Nanobody edits against a Bacillales FeS cluster biogenesis domain-containing protein

The site on this FeS cluster biogenesis domain-containing protein from Bacillales posed a mixed chemical problem. A binder had to cover leucine and phenylalanine side chains, pair with exposed strand backbone, and accommodate a largely basic surface on which one helix carried both positive and negative charge. All structures and outcomes described here were computed, and none was measured in an assay.

Target sequence: MFIVTTAAKMELQNRLNSTELKRYIRLQMRKSCFMKVKLTLEESIQPNDTEVTLDEMHFIIDQGECHYFNQKTLDFLPDTTGFKQFEII

Starting nanobody sequence: EVQLVESGGGVVQPGRSLRLSCAASGFTVSDNNHSWVRQAPGKGLEWIGDIRVNGNTDYNPSLKSLVTISRDDSTNTLYLQMNSLRAEDTAIYYCAKESPDELLEYDLWGKGTLVTVSS

Co-folded model of the target and the binder:
Amino acid sequence: MFIVTTAAKMELQNRLNSTELKRYIRLQMRKSCFMKVKLTLEESIQPNDTEVTLDEMHFIIDQGECHYFNQKTLDFLPDTTGFKQFEII
Amino acid sequence: EVQLVESGGGVVQPGRSLRLSCAASGFTVSDNNHSWVRQAPGKGLEWIGDIRVNGNTDYNPSLKSLVTISRDDSTNTLYLQMNSLRAEDTAIYYCAKESPDELLEYDLWGKGTLVTVSS
């Protein structure tokens, strides 16, 4: 289980409210380097997914990756260039 | 042909205002989130702000008082209004379209328009 900050919740809800078909938020760890998270909006759950419901948002995570998110915090913060990013802390 | 085309750049005196345009073709601008981004000579990219499908905007805090992003759905065009221009605002200005699926990934960029702030 992981925690979602108010900033991340607000940003995700804004994006979910802009689409009626894509109700699931996929969490993935990017494989290229360090623990950088990738978020994708999807219409359906896949066979090996685990669903986690937090704050009325439906997250989906491949079963093999669930351990990466245990006791983590999903936040939404600006980087040094001003671009805001989702981060797992 | 899916594209974004920026225009409105040029040489402008310090203290003046300038409005940049970003014309979209091949897709509906109001169905997507869009960002304005700039790159000053010899520097990296700097995010200016975005406009969301619902019309809400967000801005780089360092620029928030100087810029306004807007959208005209009837002409399928995005705008960047810049006020009180300074020499450090000299840059190539880009508009970009966010991916509909992968959050905060930009899958389409314009070629950019050059703004030179010079006295």

Residues were numbered sequentially along each chain, without an antibody numbering scheme. In the starting model, the binder's CDR3 lay along target L39 and L41, CDR2 faced the target helix bearing E11, R15 and S18, and framework residues V37 and W47 covered target F83. Each round edited the best design so far, called the parent.

Round 1. S99D placed an acid in CDR3, replacing a serine that had no persistent contact with the target. Predicted target engagement was comparable to that of the parent, which was retained. The aspartate also found no partner, which probably explained the indifference. Nearby, binder D101 gained packing against target K22, while binder E102 lost its salt bridge to target R30.

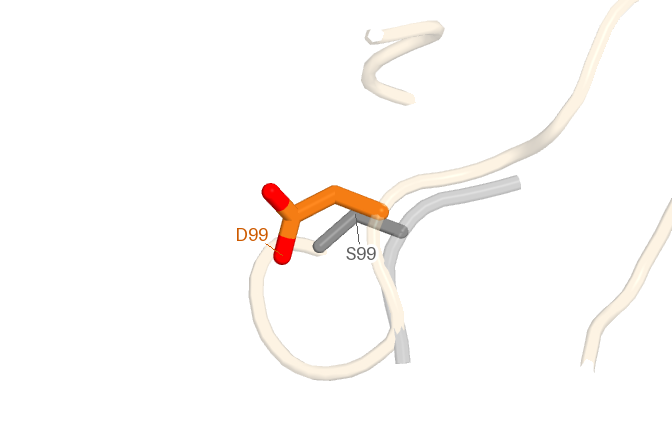
S99D, with the old side chain in gray and the new one in orange; target residues, blue in close-ups, were too distant to be drawn here. Only one of the repeated predictions is pictured each time, with dashes for its possible hydrogen bonds; only those that persist from model to model count as bonds in the text.

Round 2. N56Q+D101T changed a CDR2 asparagine with no lasting contact and a CDR3 aspartate that formed a salt bridge with target K22 and a backbone hydrogen bond with target L41. The pair made predicted binding stronger and was carried forward. T101 kept the backbone bond without the salt bridge, Q56 grazed target N14, and framework L45 met target F83, while binder E102 lost its bridge to target R30. The K22 bridge thus appeared dispensable, although neither edit could be credited alone.

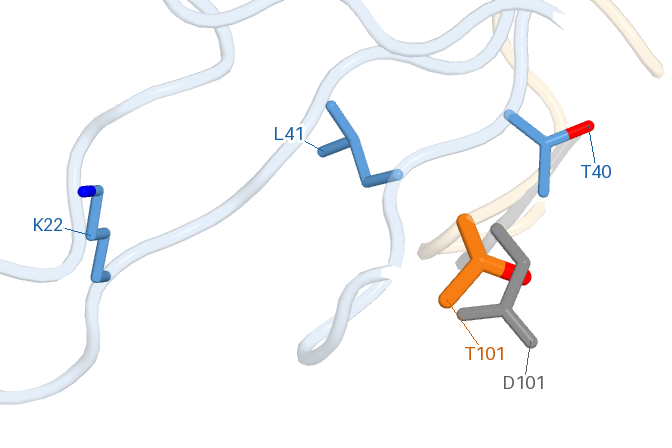
D101T with target K22, T40 and L41.

Round 3. P100T replaced a CDR3 proline that only brushed target R23 and L41. The variant was predicted to be detrimental and was discarded. T100 formed a hydrogen bond to target K22 involving the backbone, but binder L45 lost contact with target F83. The proline ring may have been more useful for restraining the loop than the new bond was for attaching it.

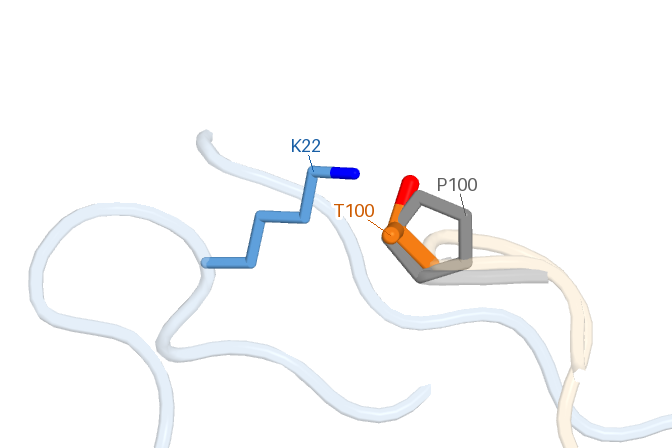
P100T with target K22.

Round 4. N33I put a branched hydrocarbon in CDR1, where the asparagine had made marginal contact with target R15. The edit was a predicted gain for binding and entered the parent. I33 packed against R15, and binder R52 acquired a hydrogen bond to target N14. Arginine has a nonpolar stem beneath its charged tip, and isoleucine probably covered it better than the small amide had.

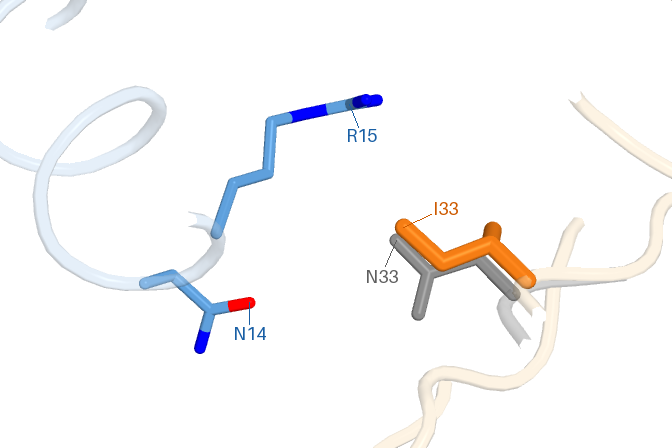
N33I with target N14 and R15.

Round 5. S99H introduced an imidazole ring in place of the CDR3 serine, which still lacked a target partner. The edited binder was expected to bind more strongly and became the parent. H99 made no stable target contact either, although binder T101 now packed against target L41. The contacts offered no direct explanation, but the ring may have adjusted the shape of the loop.

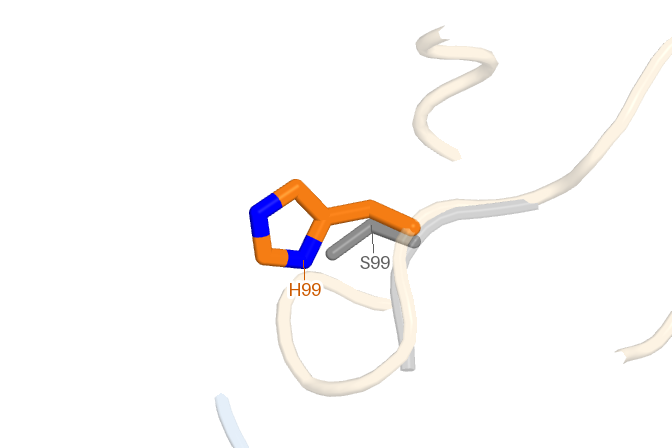
S99H, with no target residue near enough to be drawn.

Round 6. Y106I removed a CDR3 aromatic ring that rested against target F83. Modelled engagement was reduced relative to the parent, so the tyrosine stayed. I106 made no sustained contact with the target, suggesting that the shorter, branched side chain could not reach the phenylalanine and that hydrophobicity alone was insufficient.

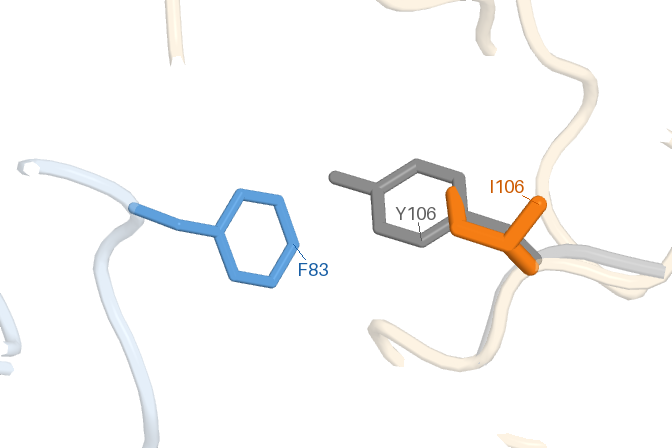
Y106I with target F83.

Round 7. L103V shortened a CDR3 leucine that sat among target R15, L39, L41 and F86 and shared a backbone hydrogen bond with L39. The edit made computed binding weaker and was dropped. V103 retained all these partners, but binder T101 lost its packing against target L41. With one carbon fewer, valine probably filled this largely nonpolar pocket less completely.

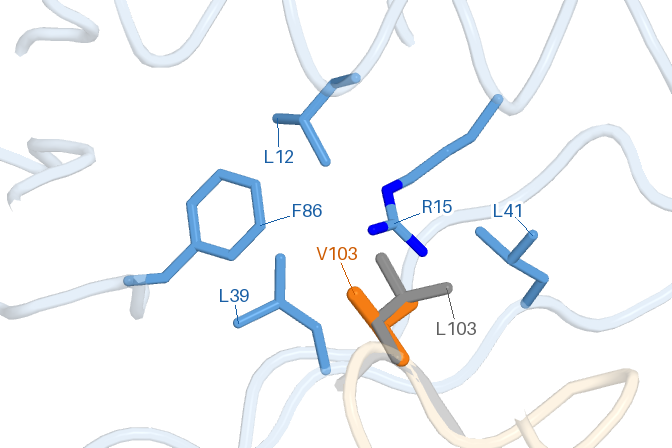
L103V with target L12, R15, L39, L41 and F86.

Round 8. E98P replaced the glutamate near the start of CDR3 that formed a salt bridge with target R15. The variant was predicted to be severely detrimental and was rejected. No reliable bound arrangement emerged, so new contacts could not be assigned. Proline both removed the charge and constrained the backbone, and either change could have been responsible.

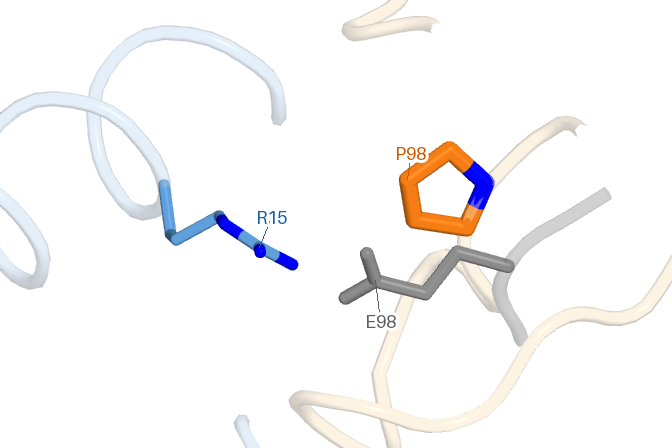
E98P with target R15.

Round 9. R52Y changed a CDR2 arginine that formed a salt bridge with target E11 and a hydrogen bond with target N14, while lying near the like charge of target R15. The edit was a predicted loss for binding and was not kept. Y52 hydrogen-bonded to E11 and lay against E11 and N14, while binder Q56 lost a hydrogen bond that it made to N14 in the parent. These neutral contacts apparently did not replace the ion pair, even with the repulsion removed.

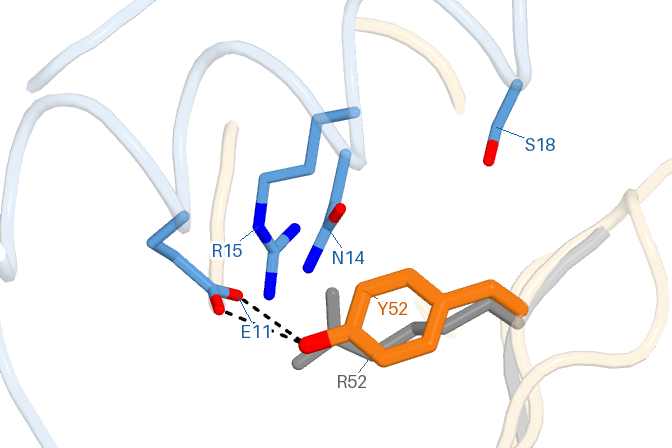
R52Y with target E11, N14, R15 and S18.

Round 10. T101V exchanged a hydroxyl for a methyl group in CDR3, where threonine met target L41 through packing and a backbone hydrogen bond. Computed engagement was about equal to that of the parent, which remained in place. V101 preserved both interactions, implying that the hydroxyl contributed little.

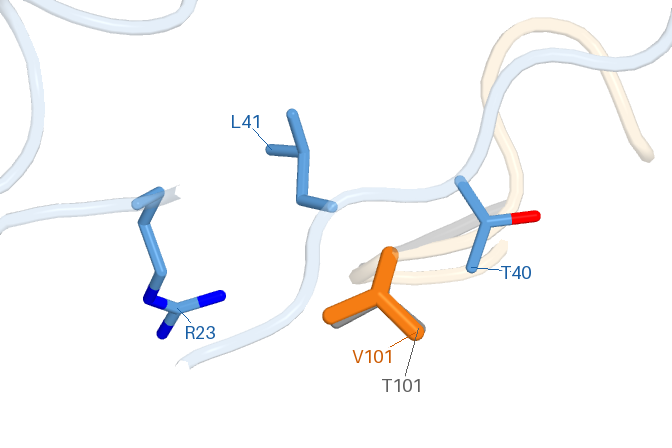
T101V with target R23, T40 and L41.

Round 11. R52E reversed the charge of the CDR2 arginine that bonded to target E11 and N14 beside target R15. With this edit, the binder was expected to bind far less strongly, and the arginine was retained. The variant could not be placed on the target with confidence. Repulsion from E11 plausibly outweighed any attraction to R15, consistent with the milder loss for neutral tyrosine.

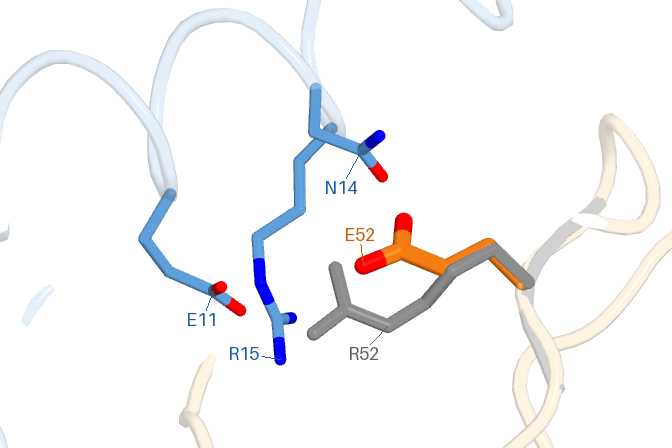
R52E, with the variant laid onto the parent's pose beside target E11, N14 and R15.

Round 12. T101V+L104Q altered two CDR3 residues, the threonine against target L41 and a leucine against target Q85 and F86. The pair weakened predicted binding and was set aside. V101 kept its contacts, whereas Q104 packed only against F86. Binder E102 lost its salt bridge to target K38, and binder R52 was no longer close to target R15. Because T101V alone had been neutral, the likely cause was the polar amide of Q104 on a nonpolar surface.

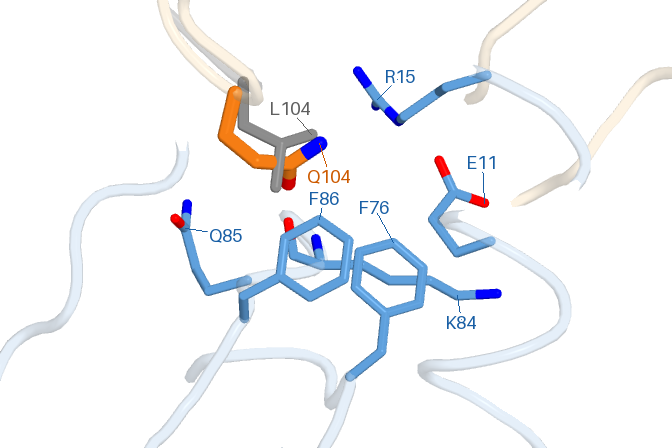
L104Q with target E11, R15, F76, K84, Q85 and F86.

Round 13. I33P+E98D changed two partners of target R15, the CDR1 isoleucine that packed against it and the CDR3 glutamate that paired with its charge. The computed verdict was strongly detrimental, and the parent stood. P33 and D98 kept those respective interactions, but binder R52 and Q56 lost their hydrogen bonds to target N14, and binder T101 its packing against target L41. A shorter acid or a stiffer CDR1 may have shifted the loops, but the two effects were not separated.

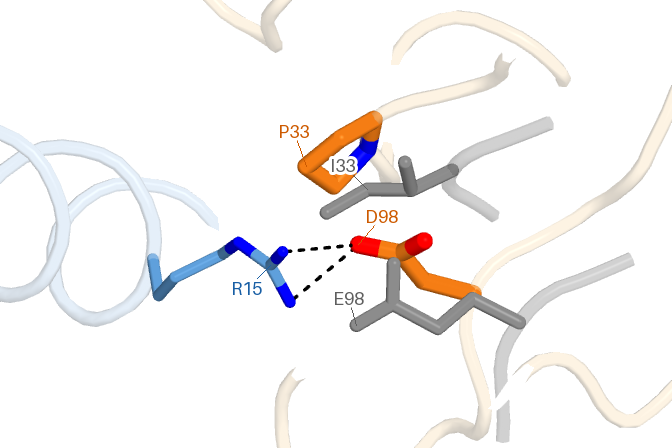
I33P+E98D with target R15.

Round 14. D58W+L104T replaced a CDR2 aspartate that formed a salt bridge with target K84 near the like-charged target E11, together with the CDR3 leucine on target Q85 and F86. The combination was a loss for modelled binding and was not adopted. W58 found no regular partner, while T104 hydrogen-bonded to Q85 and still touched F86. The missing salt bridge, the smaller nonpolar surface at position 104, or both could have accounted for the result.

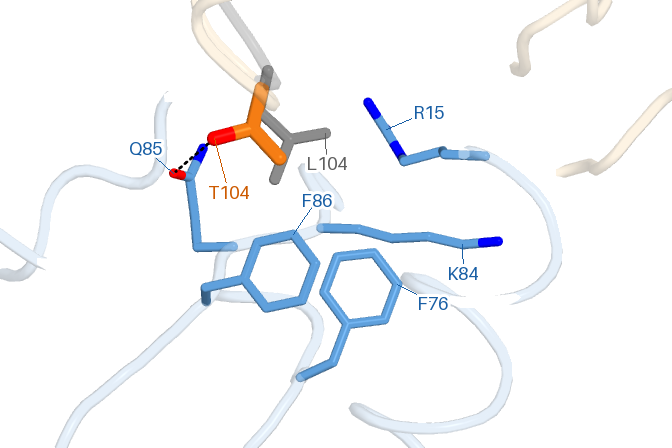
L104T with target R15, F76, K84, Q85 and F86.

Round 15. E102W substituted a large aromatic residue for the CDR3 glutamate that lay along target K38 and paired with its charge. The edited binder was expected to bind about as strongly, and the parent was unchanged. W102 packed against target K38 and T40, so broader surface contact may have offset the lost salt bridge.

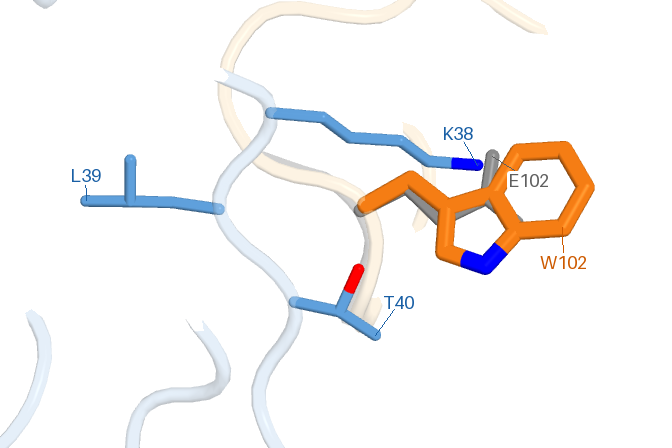
E102W with target K38, L39 and T40.

Round 16. Y59D+L103M changed a CDR2 tyrosine that skimmed target K84 and the CDR3 leucine seated among target R15, L39, L41 and F86. Predicted engagement was comparable to the parent's, and neither edit was carried forward. D59 had no persistent contact, while M103 kept the leucine's packing and backbone bond and also reached target L12. Methionine seemed to fill the pocket better than valine had, although opposing effects of the two edits could not be excluded.

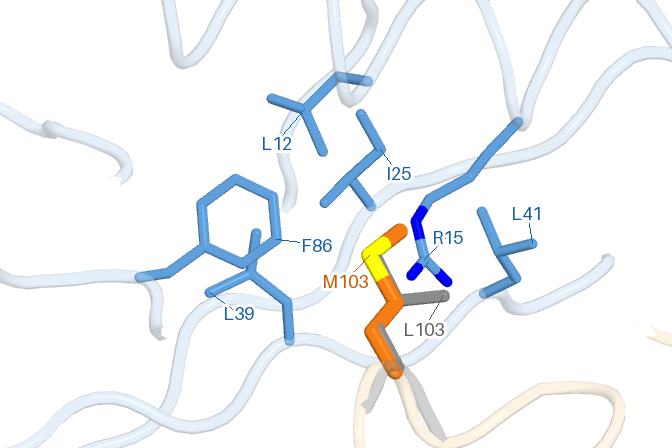
L103M with target L12, R15, I25, L39, L41 and F86.

The best design overall was N33I+N56Q+S99H+D101T, reached in round 5. It was predicted to bind far better than the starting nanobody, and its interface was modelled with confidence.

Final sequence: EVQLVESGGGVVQPGRSLRLSCAASGFTVSDNIHSWVRQAPGKGLEWIGDIRVNGQTDYNPSLKSLVTISRDDSTNTLYLQMNSLRAEDTAIYYCAKEHPTELLEYDLWGKGTLVTVSS

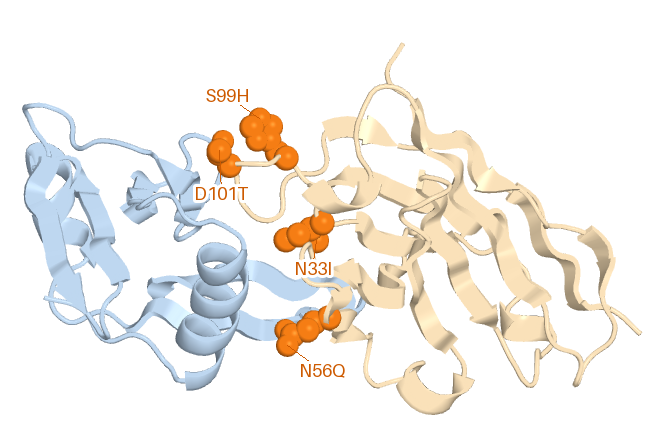
The final complex, with the target in pale blue, the binder in pale orange and the side chains that differed from the start as orange spheres.

Taken together, the predictions favored a binder that met the target helix with both charges and some hydrocarbon: glutamate at binder position 98 and isoleucine at 33 for target R15, and arginine at 52 for target E11 and N14. Along the target strands, they favored backbone pairing from binder positions 101 and 103, a nonpolar side chain of leucine or perhaps methionine size at 103, and leucine at 104 against target F86. Tyrosine was preferred at 106, where it joined the unedited framework residues V37 and W47 around target F83. Binder P100 and H99 were also favored, possibly for loop shape, whereas position 101 accepted threonine or valine and 102 accepted glutamate or tryptophan.

The predictions most strongly disfavored an acid at binder position 52, proline at 98 and the I33P+E98D combination. They also argued against tyrosine at 52, threonine at 100 and smaller side chains at 103 or 106. Paired edits gave less certain grounds for avoiding polar residues at 104 and for preserving the salt bridge between binder D58 and target K84.